User: A tryptophan sits in a loop of the binding site on my target, a polymerase beta domain protein from Candidatus Gottesmanbacteria. The binder is a nanobody.

Target sequence: MIPSIPLNVQAVVDQIITNYKPQRIILFGSHAEGHATPDSDYDLFMVKDTSGTITKRQYDVWKSITNWSIPFDFIVYTPEEVTQAKNEGSWFMNHIETKGKILYAN

Starting nanobody: DVQLQESGGGLVQAGGSLRLSCAASGSPLTDMLVGWWRQAPGKEREFVARIFGEGFTKLADSVKGRFTISIDSAENTLALQMNRLKPEDTAVYYCFAVGDDEYWGQGTQVTVSS

Co-folded model of the target and the binder:
């Protein structure tokens, strides 16, 4: 069972899967680690073969969903960027891999 | 083509307030991901706040509870209300907007004296 995300958050994740079509979605941060507060963001890391800046990719995700009131923070890497970050010993990628919770992979 | 013009920067004493504005032309801000970044001398650019569609806002932890971001859709302006300012908030503040392309303003200086 994917732990305890609210139904309205799962509905957004489902929209991202359907409309944006990432290869992977990983929950990280306070909600994944079990110390979230009511005002904590839902931090979602995604893998998608796409282009543009990190901010442009965030915009693309926001355009793919209809509920804009939930405090999400989206981070999108390409598969190549994931590989490069791992090769460079990125603390962030290690954190995602060890503390993150997979919501979707395909 | 979107053009962004910041205003409202200046010198203020610690504990004071400033309101930054970013006027946009070319597209409605409510259709874009918009916000503020800042850069202090000798430091990397730092995220401050963003908003999409007047619904979702995100603020950096360092400014949460002190800053508020909003869009005035009638005037097509983005605002950053900055309260309880600290010397650490001293920086050039940049408005950004992302839609089909990514747009940035030229920046406005905020200086907080102790």
């Amino acid at each position: 069972m994917i732990p305890s995300i609210p139904l309205n958050v799962q509905a957004v994740v489902d929209q991202i899967i359907t409309n944006y079509k990432p290869q992977r979605i990983i929950l990280f941060g306070s909600h994944a680690e079990g110390h979230a507060t009511p005002d904590s963001d839902y931090d979602l890391f995604m893998v998608k073969d796409t282009s543009g800046t990190i901010t442009k990719r965030q915009y693309d995700v926001w355009k793919s969903i209809t509920n804009w009131s939930i405090p999400f923070d989206f981070i999108v890497y390409t598969p190549e960027e994931v590989t490069q970050a791992k090769n460079e010993g990125s603390w962030f990628m290690n954190h995602i891999e060890t503390k993150g919770k997979i919501l979707y992979a395909n | 083509d979107v053009q962004l013009q910041e205003s409202g920067g200046g010198l203020v004493q610690a504990g004071g307030s400033l309101r930054l504005s970013c006027a946009a032309s070319g597209s409605p801000l409510t259709d874009m991901l918009v916000g503020w970044w800042r850069q202090a001398p000798g430091k990397e650019r730092e995220f401050v706040a963003r908003i999409f569609g007047e619904g979702f806002t995100k603020l950096a932890d360092s400014v949460k509870g002190r800053f508020t971001i909003s869009i005035d859709s009638a005037e097509n302006t983005l605002a950053l209300q900055m309260n309880r300012l600290k010397p650490e908030d001293t920086a050039v503040y940049y408005c950004f907007a992302v839609g089909d392309d990514e747009y940035w303003g030229q920046g406005t200086q905020v200086t907080v004296s102790s």

How do they meet?

Reply: All structures and outcomes here are computed predictions, so experiments might show something different. Numbering is sequential along each chain, with no antibody scheme.

That tryptophan is target W68. In the binder's CDR2, F52 lies against it and the target's helical Y59, W62 and K63. Binder F56 forms a backbone hydrogen bond with W68, while binder R50 pairs with target D73, and binder K58 with target D41 and D73. Binder L33 in CDR1 and V98 in CDR3 rest on the target helix.

User: Could G53N give the binder a tighter hold on the target?

Reply: Yes, a far tighter predicted hold. This CDR2 glycine only grazes target W68, whereas asparagine settles against it, probably covering more of the broad ring. Binder F56 also trades target W62 and F72 for S69. G53N is carried forward in the best design so far.

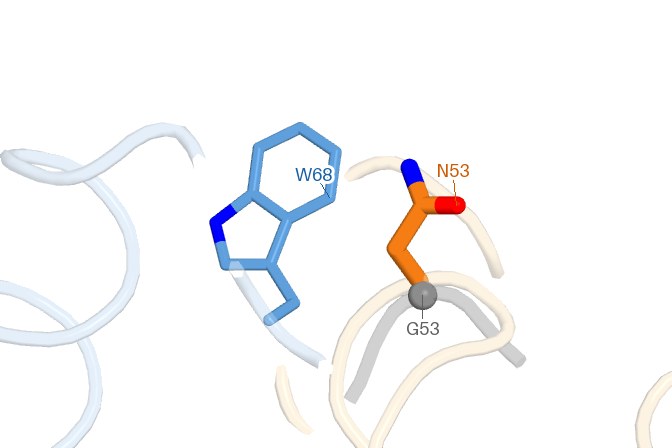
G53N beside target W68, with the old side chain gray, the new one orange and target residues blue. Here and below, any dashes link polar atoms that lie close in one sampled model; the text follows the consensus of the predictions, so the two can differ.

User: Is binding to the target diminished in the R50I mutant?

Reply: Yes, predicted binding is diminished. The salt bridge from R50 to target D73 disappears, and isoleucine finds no lasting contact in exchange, which may explain the loss. Binder K58 bridges to D73, but binder F52 leaves target K63. R50 stays.

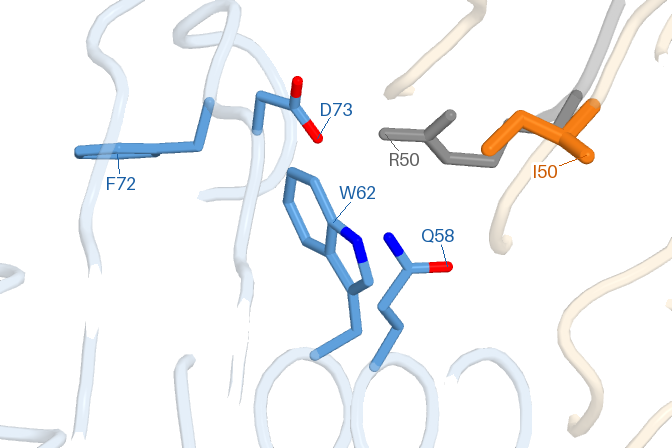
R50I with target Q58, W62, F72 and D73.

User: Is the L33T mutant predicted to be the better binder here?

Reply: No, predicted far worse. Leucine rests against target Q58 and Y59, and the mutant has no reliable bound structure. Threonine, shorter and more polar, may cover that stretch of helix poorly.

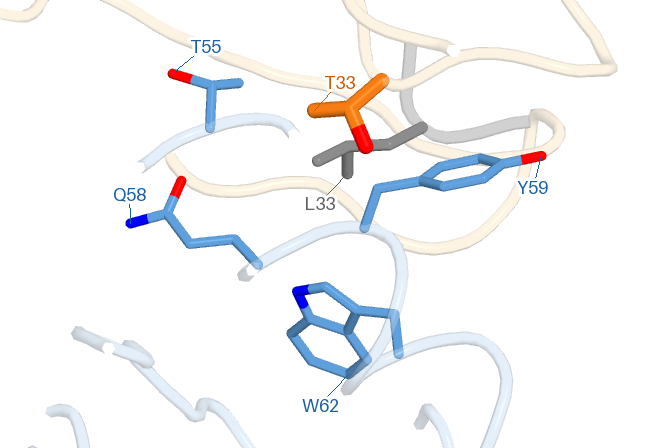
L33T with target T55, Q58, Y59 and W62.

User: Could R50Y tighten the binder's hold?

Reply: No, the modelled hold stays similar. Tyrosine gives up the salt bridge to target D73, but lies against target Q58 and W62 and hydrogen-bonds to the latter. Binder K58 also pairs with D73. Gains and losses seem to balance, and the best design so far keeps R50.

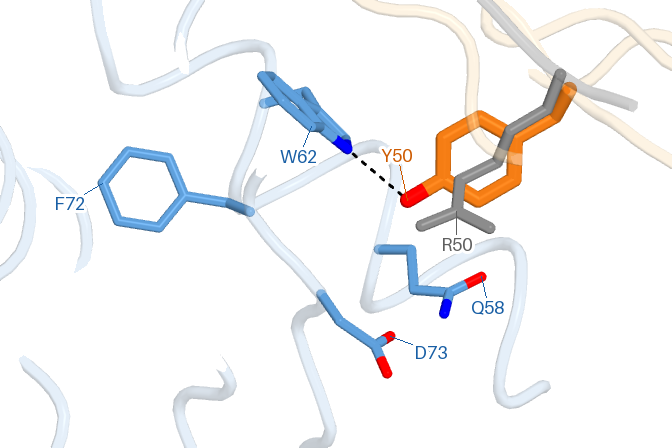
R50Y with target Q58, W62, F72 and D73.

User: Is binding diminished in the L29A/F56N/G99S mutant?

Reply: Yes, it is predicted to be diminished. Binder F56 lies along target S69, I70 and P71, whereas asparagine meets target W62 and W68 and hydrogen-bonds to the loop's backbone. Binder R50 loses target D73 as binder K58 gains it. Position 29 in CDR1 makes no stable contact either way, and 99 in CDR3 stays marginal. Losing the aromatic ring is a plausible cost, though no edit is isolated, and none is kept.

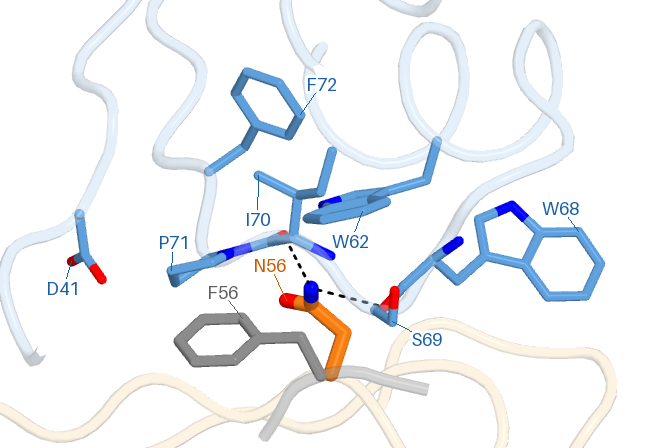
F56N with target D41, W62 and W68 through F72.

User: Is D31N/M32L/L33I predicted to be the better binder?

Reply: No, predicted far worse. In CDR1, D31 and M32 only brush target Y59, while L33 sits against target Q58 and Y59. The edits look conservative, yet the mutant cannot be placed on the target with confidence, so contacts cannot show which one is responsible.

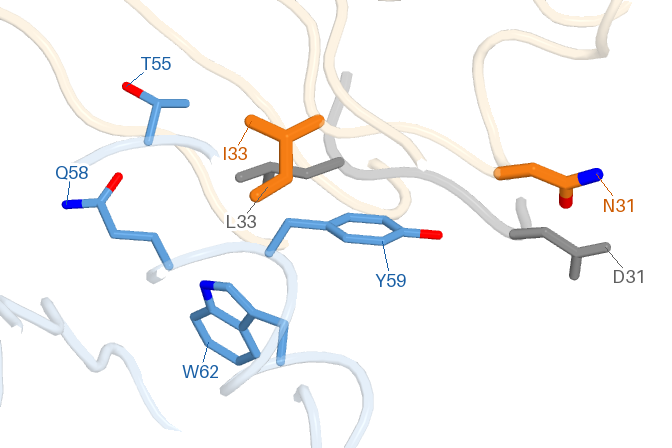
L33I and D31N with target T55, Q58, Y59 and W62.

User: Could L33E give a tighter hold?

Reply: No, a far looser hold is predicted, with no dependable bound arrangement. Glutamate puts a charge where leucine meets target Q58 and Y59, and shielding a charge from water without a partner is probably costly.

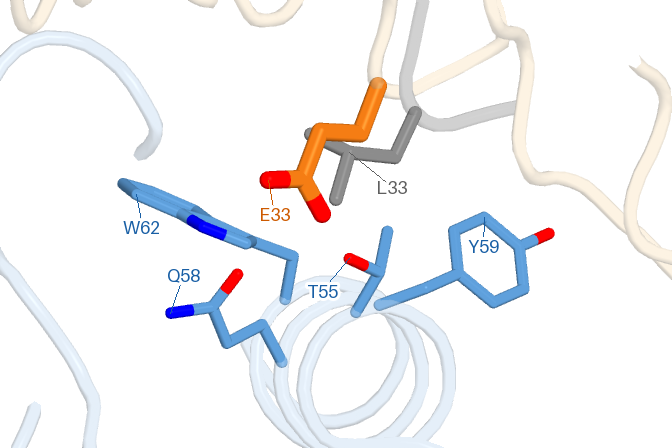
L33E with target T55, Q58, Y59 and W62.

User: Is binding diminished with L33F/R50K/E102L?

Reply: Yes, greatly diminished in the prediction, and the mutant's placement is uncertain. Phenylalanine adds bulk beside target Q58 and Y59, lysine alters the group that pairs with target D73, and leucine in CDR3 cannot reproduce glutamate's hydrogen bond to target T53. Any of these could contribute.

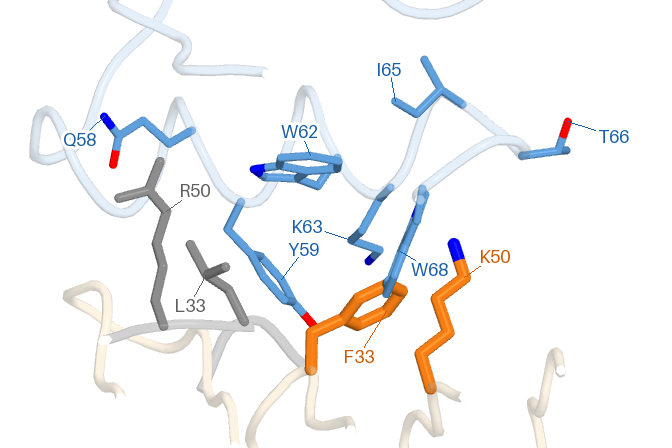
L33F and R50K with target Q58, Y59, W62, K63 and W68.

User: Is the L33Y mutant predicted to bind better?

Reply: No, predicted far worse, and no convincing complex emerges. A rigid ring may not fit where leucine meets target Q58 and Y59. Since smaller and charged replacements also fare badly, both shape and hydrophobicity appear to matter.

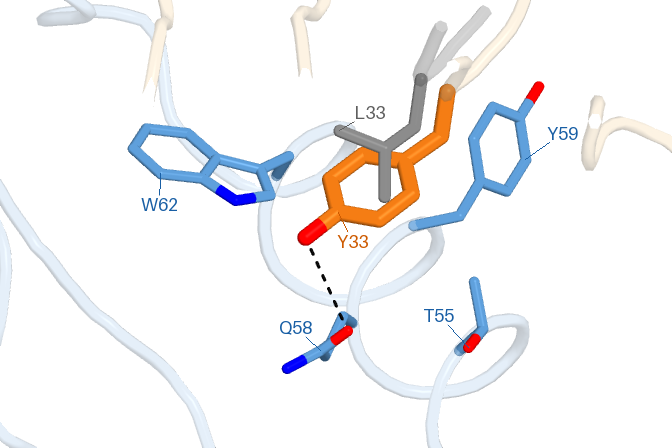
L33Y with target T55, Q58, Y59 and W62.

User: Could F52I/G55V/K58H give the binder a tighter hold?

Reply: No, the expected hold is far looser. These CDR2 edits remove the ring spanning target Y59, W62, K63 and W68, add bulk beside W68, and replace the lysine paired with target D41. Without a trustworthy bound structure, their effects cannot be separated. The best design so far still carries only G53N.

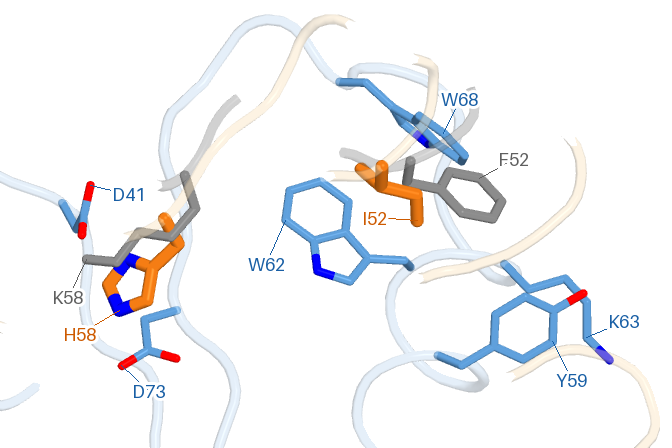
F52I and K58H with target D41, Y59, W62, K63, W68 and D73.

User: Is binding diminished in the R50Y/F56W/F96R mutant?

Reply: No; predicted binding is greatly enhanced. Binder Y50 rests on target W62 and hydrogen-bonds to it, while binder K58 takes over the salt bridge to target D73. The larger ring of binder W56 keeps phenylalanine's loop contacts and also reaches target D41, W62 and F72.

In CDR3, F96 hardly reaches target T55, but arginine lies against it and forms a hydrogen bond. Binder L33 and framework W37 meet T55 too. Broader coverage probably explains the gain, though this mutant alone cannot divide the credit. All three edits join the best design so far.

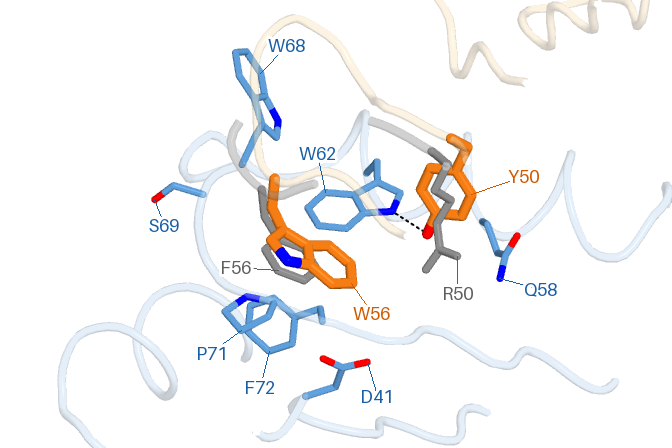
F56W and R50Y with target D41, Q58, W62, W68, S69, P71 and F72.

User: Is N53K/G55D/V98T predicted to be the better binder?

Reply: No, predicted far worse. Binder K53 still contacts target W68, and binder D55 now does too. Threonine at 98 keeps target T55 and K56 but loses valine's contact with Y59. Binder L33 and W37 leave target T55, and binder Y50 switches its hydrogen bond from target W62 to T55. Poorer nonpolar contact along the helix may be the cost, but no single edit can be blamed.

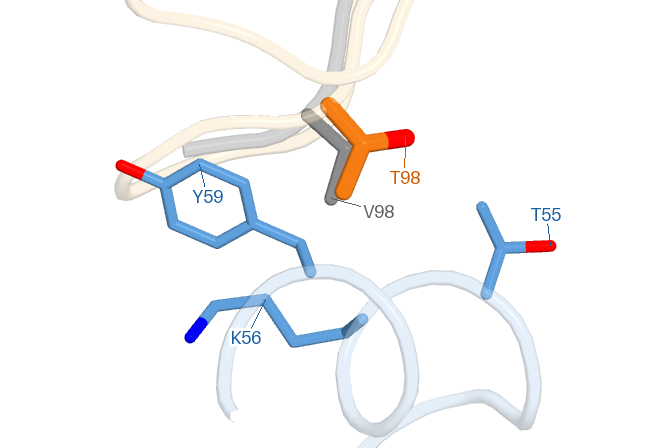
V98T with target T55, K56 and Y59.

User: Could L33M/Y50R/G99T tighten the hold?

Reply: No, the computed hold is far looser, with no clear way of docking. The edits replace the leucine on target T55, Q58 and Y59, remove the tyrosine bonded to target W62, and enlarge a glycine skimming target K56 and Y59. Their separate costs are unresolved.

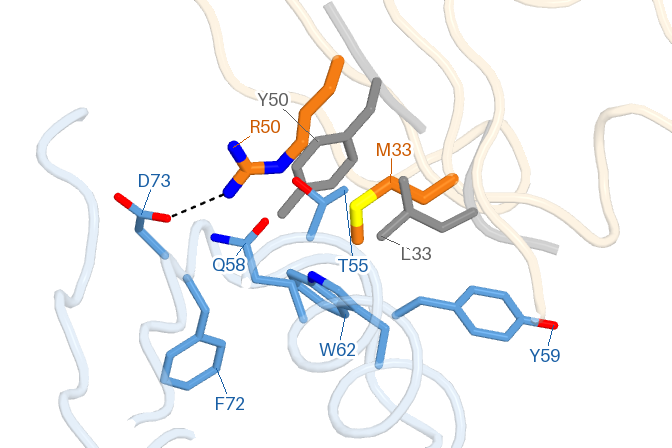
L33M and Y50R with target T55, Q58, Y59, W62, F72 and D73.

User: Is binding diminished with Y50R alone?

Reply: Yes, predicted binding is greatly diminished. Arginine recovers the salt bridge to target D73 but gives up tyrosine's grip on target W62. Binder L33 and W37 lose target T55, and binder W56 loses target D41. Tyrosine and arginine are comparable in the earlier background, so tyrosine's advantage seems to depend on binder W56, R96 or both. Y50 stays.

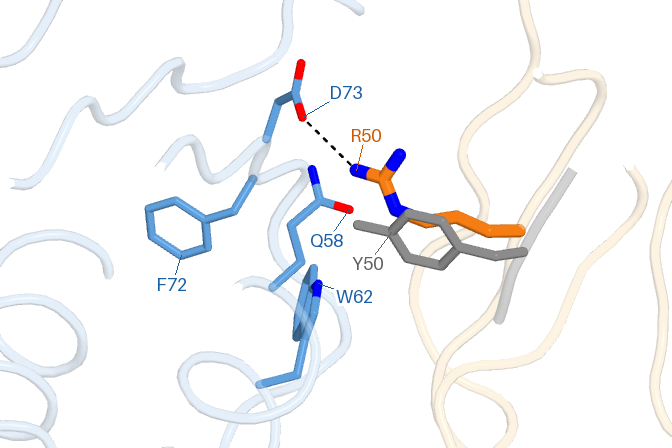
Y50R with target Q58, W62, F72 and D73.

User: Is the D31L/V98L/G99D mutant predicted to be the better binder?

Reply: No, predicted far worse, and the bound arrangement is uncertain. Binder V98 fits against target T55, K56 and Y59, with binder D31 and G99 at the fringe. A longer leucine or the loss of glycine's flexibility might upset that fit, but the edits are not separated.

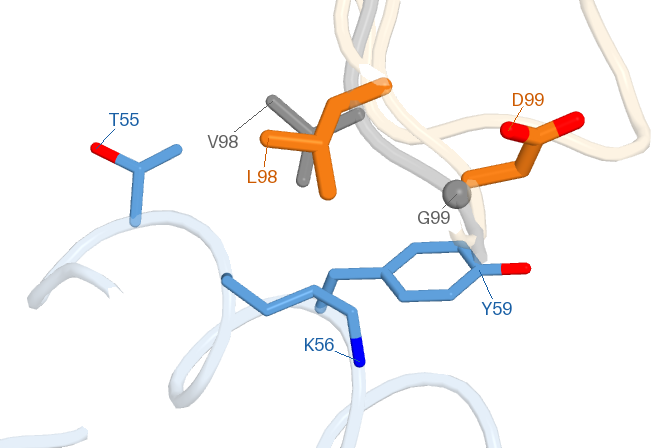
V98L and G99D with target T55, K56 and Y59.

User: Could L33I alone give a tighter hold?

Reply: No, a far looser hold is predicted. Isoleucine keeps target T55, Q58 and Y59 and even adds W62, but binder Y50 no longer lies against W62, and binder V98 loses target Y59. Branching nearer the backbone may disturb these neighbours, although the contacts only partly explain so large a drop. Binder L33 stays.

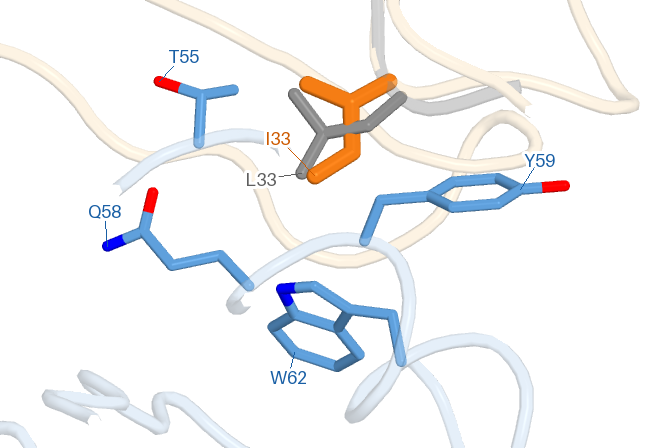
L33I with target T55, Q58, Y59 and W62.

User: Which design is best overall?

Reply: The one carrying R50Y/G53N/F56W/F96R, which has a confidently modelled interface and is predicted to bind far better than the start.

Final nanobody: DVQLQESGGGLVQAGGSLRLSCAASGSPLTDMLVGWWRQAPGKEREFVAYIFNEGWTKLADSVKGRFTISIDSAENTLALQMNRLKPEDTAVYYCRAVGDDEYWGQGTQVTVSS

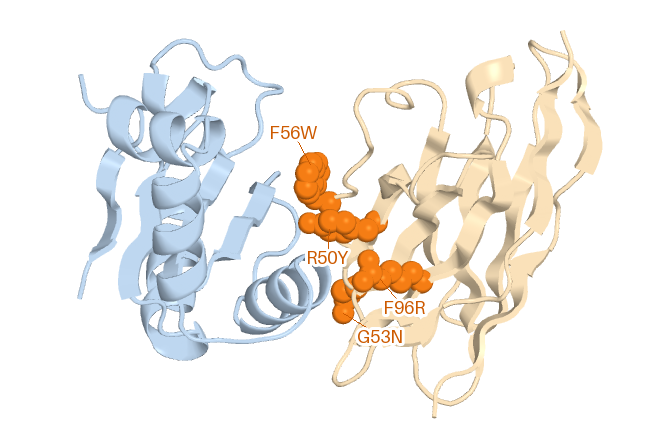
The whole final complex, with the target pale blue, the binder pale orange and side chains that differ from the start as orange spheres.

User: What does this target want from a binder?

Reply: The predictions favor aromatic coverage around target W62 and the W68 loop, supplied by binder Y50, F52 and W56, with asparagine at binder 53 against W68. Along the target helix they favor leucine at binder 33, accompanied by V98 and R96. Binder K58 meets the target's acidic D41 and D73, and binder E102 hydrogen-bonds to target T53. Only binder positions 33, 50 and 53 have support from single edits.

The predictions argue against polar, charged, aromatic or beta-branched replacements for binder L33, against a side chain at 50 that finds no partner, and against restoring arginine there once W56 and R96 are in place.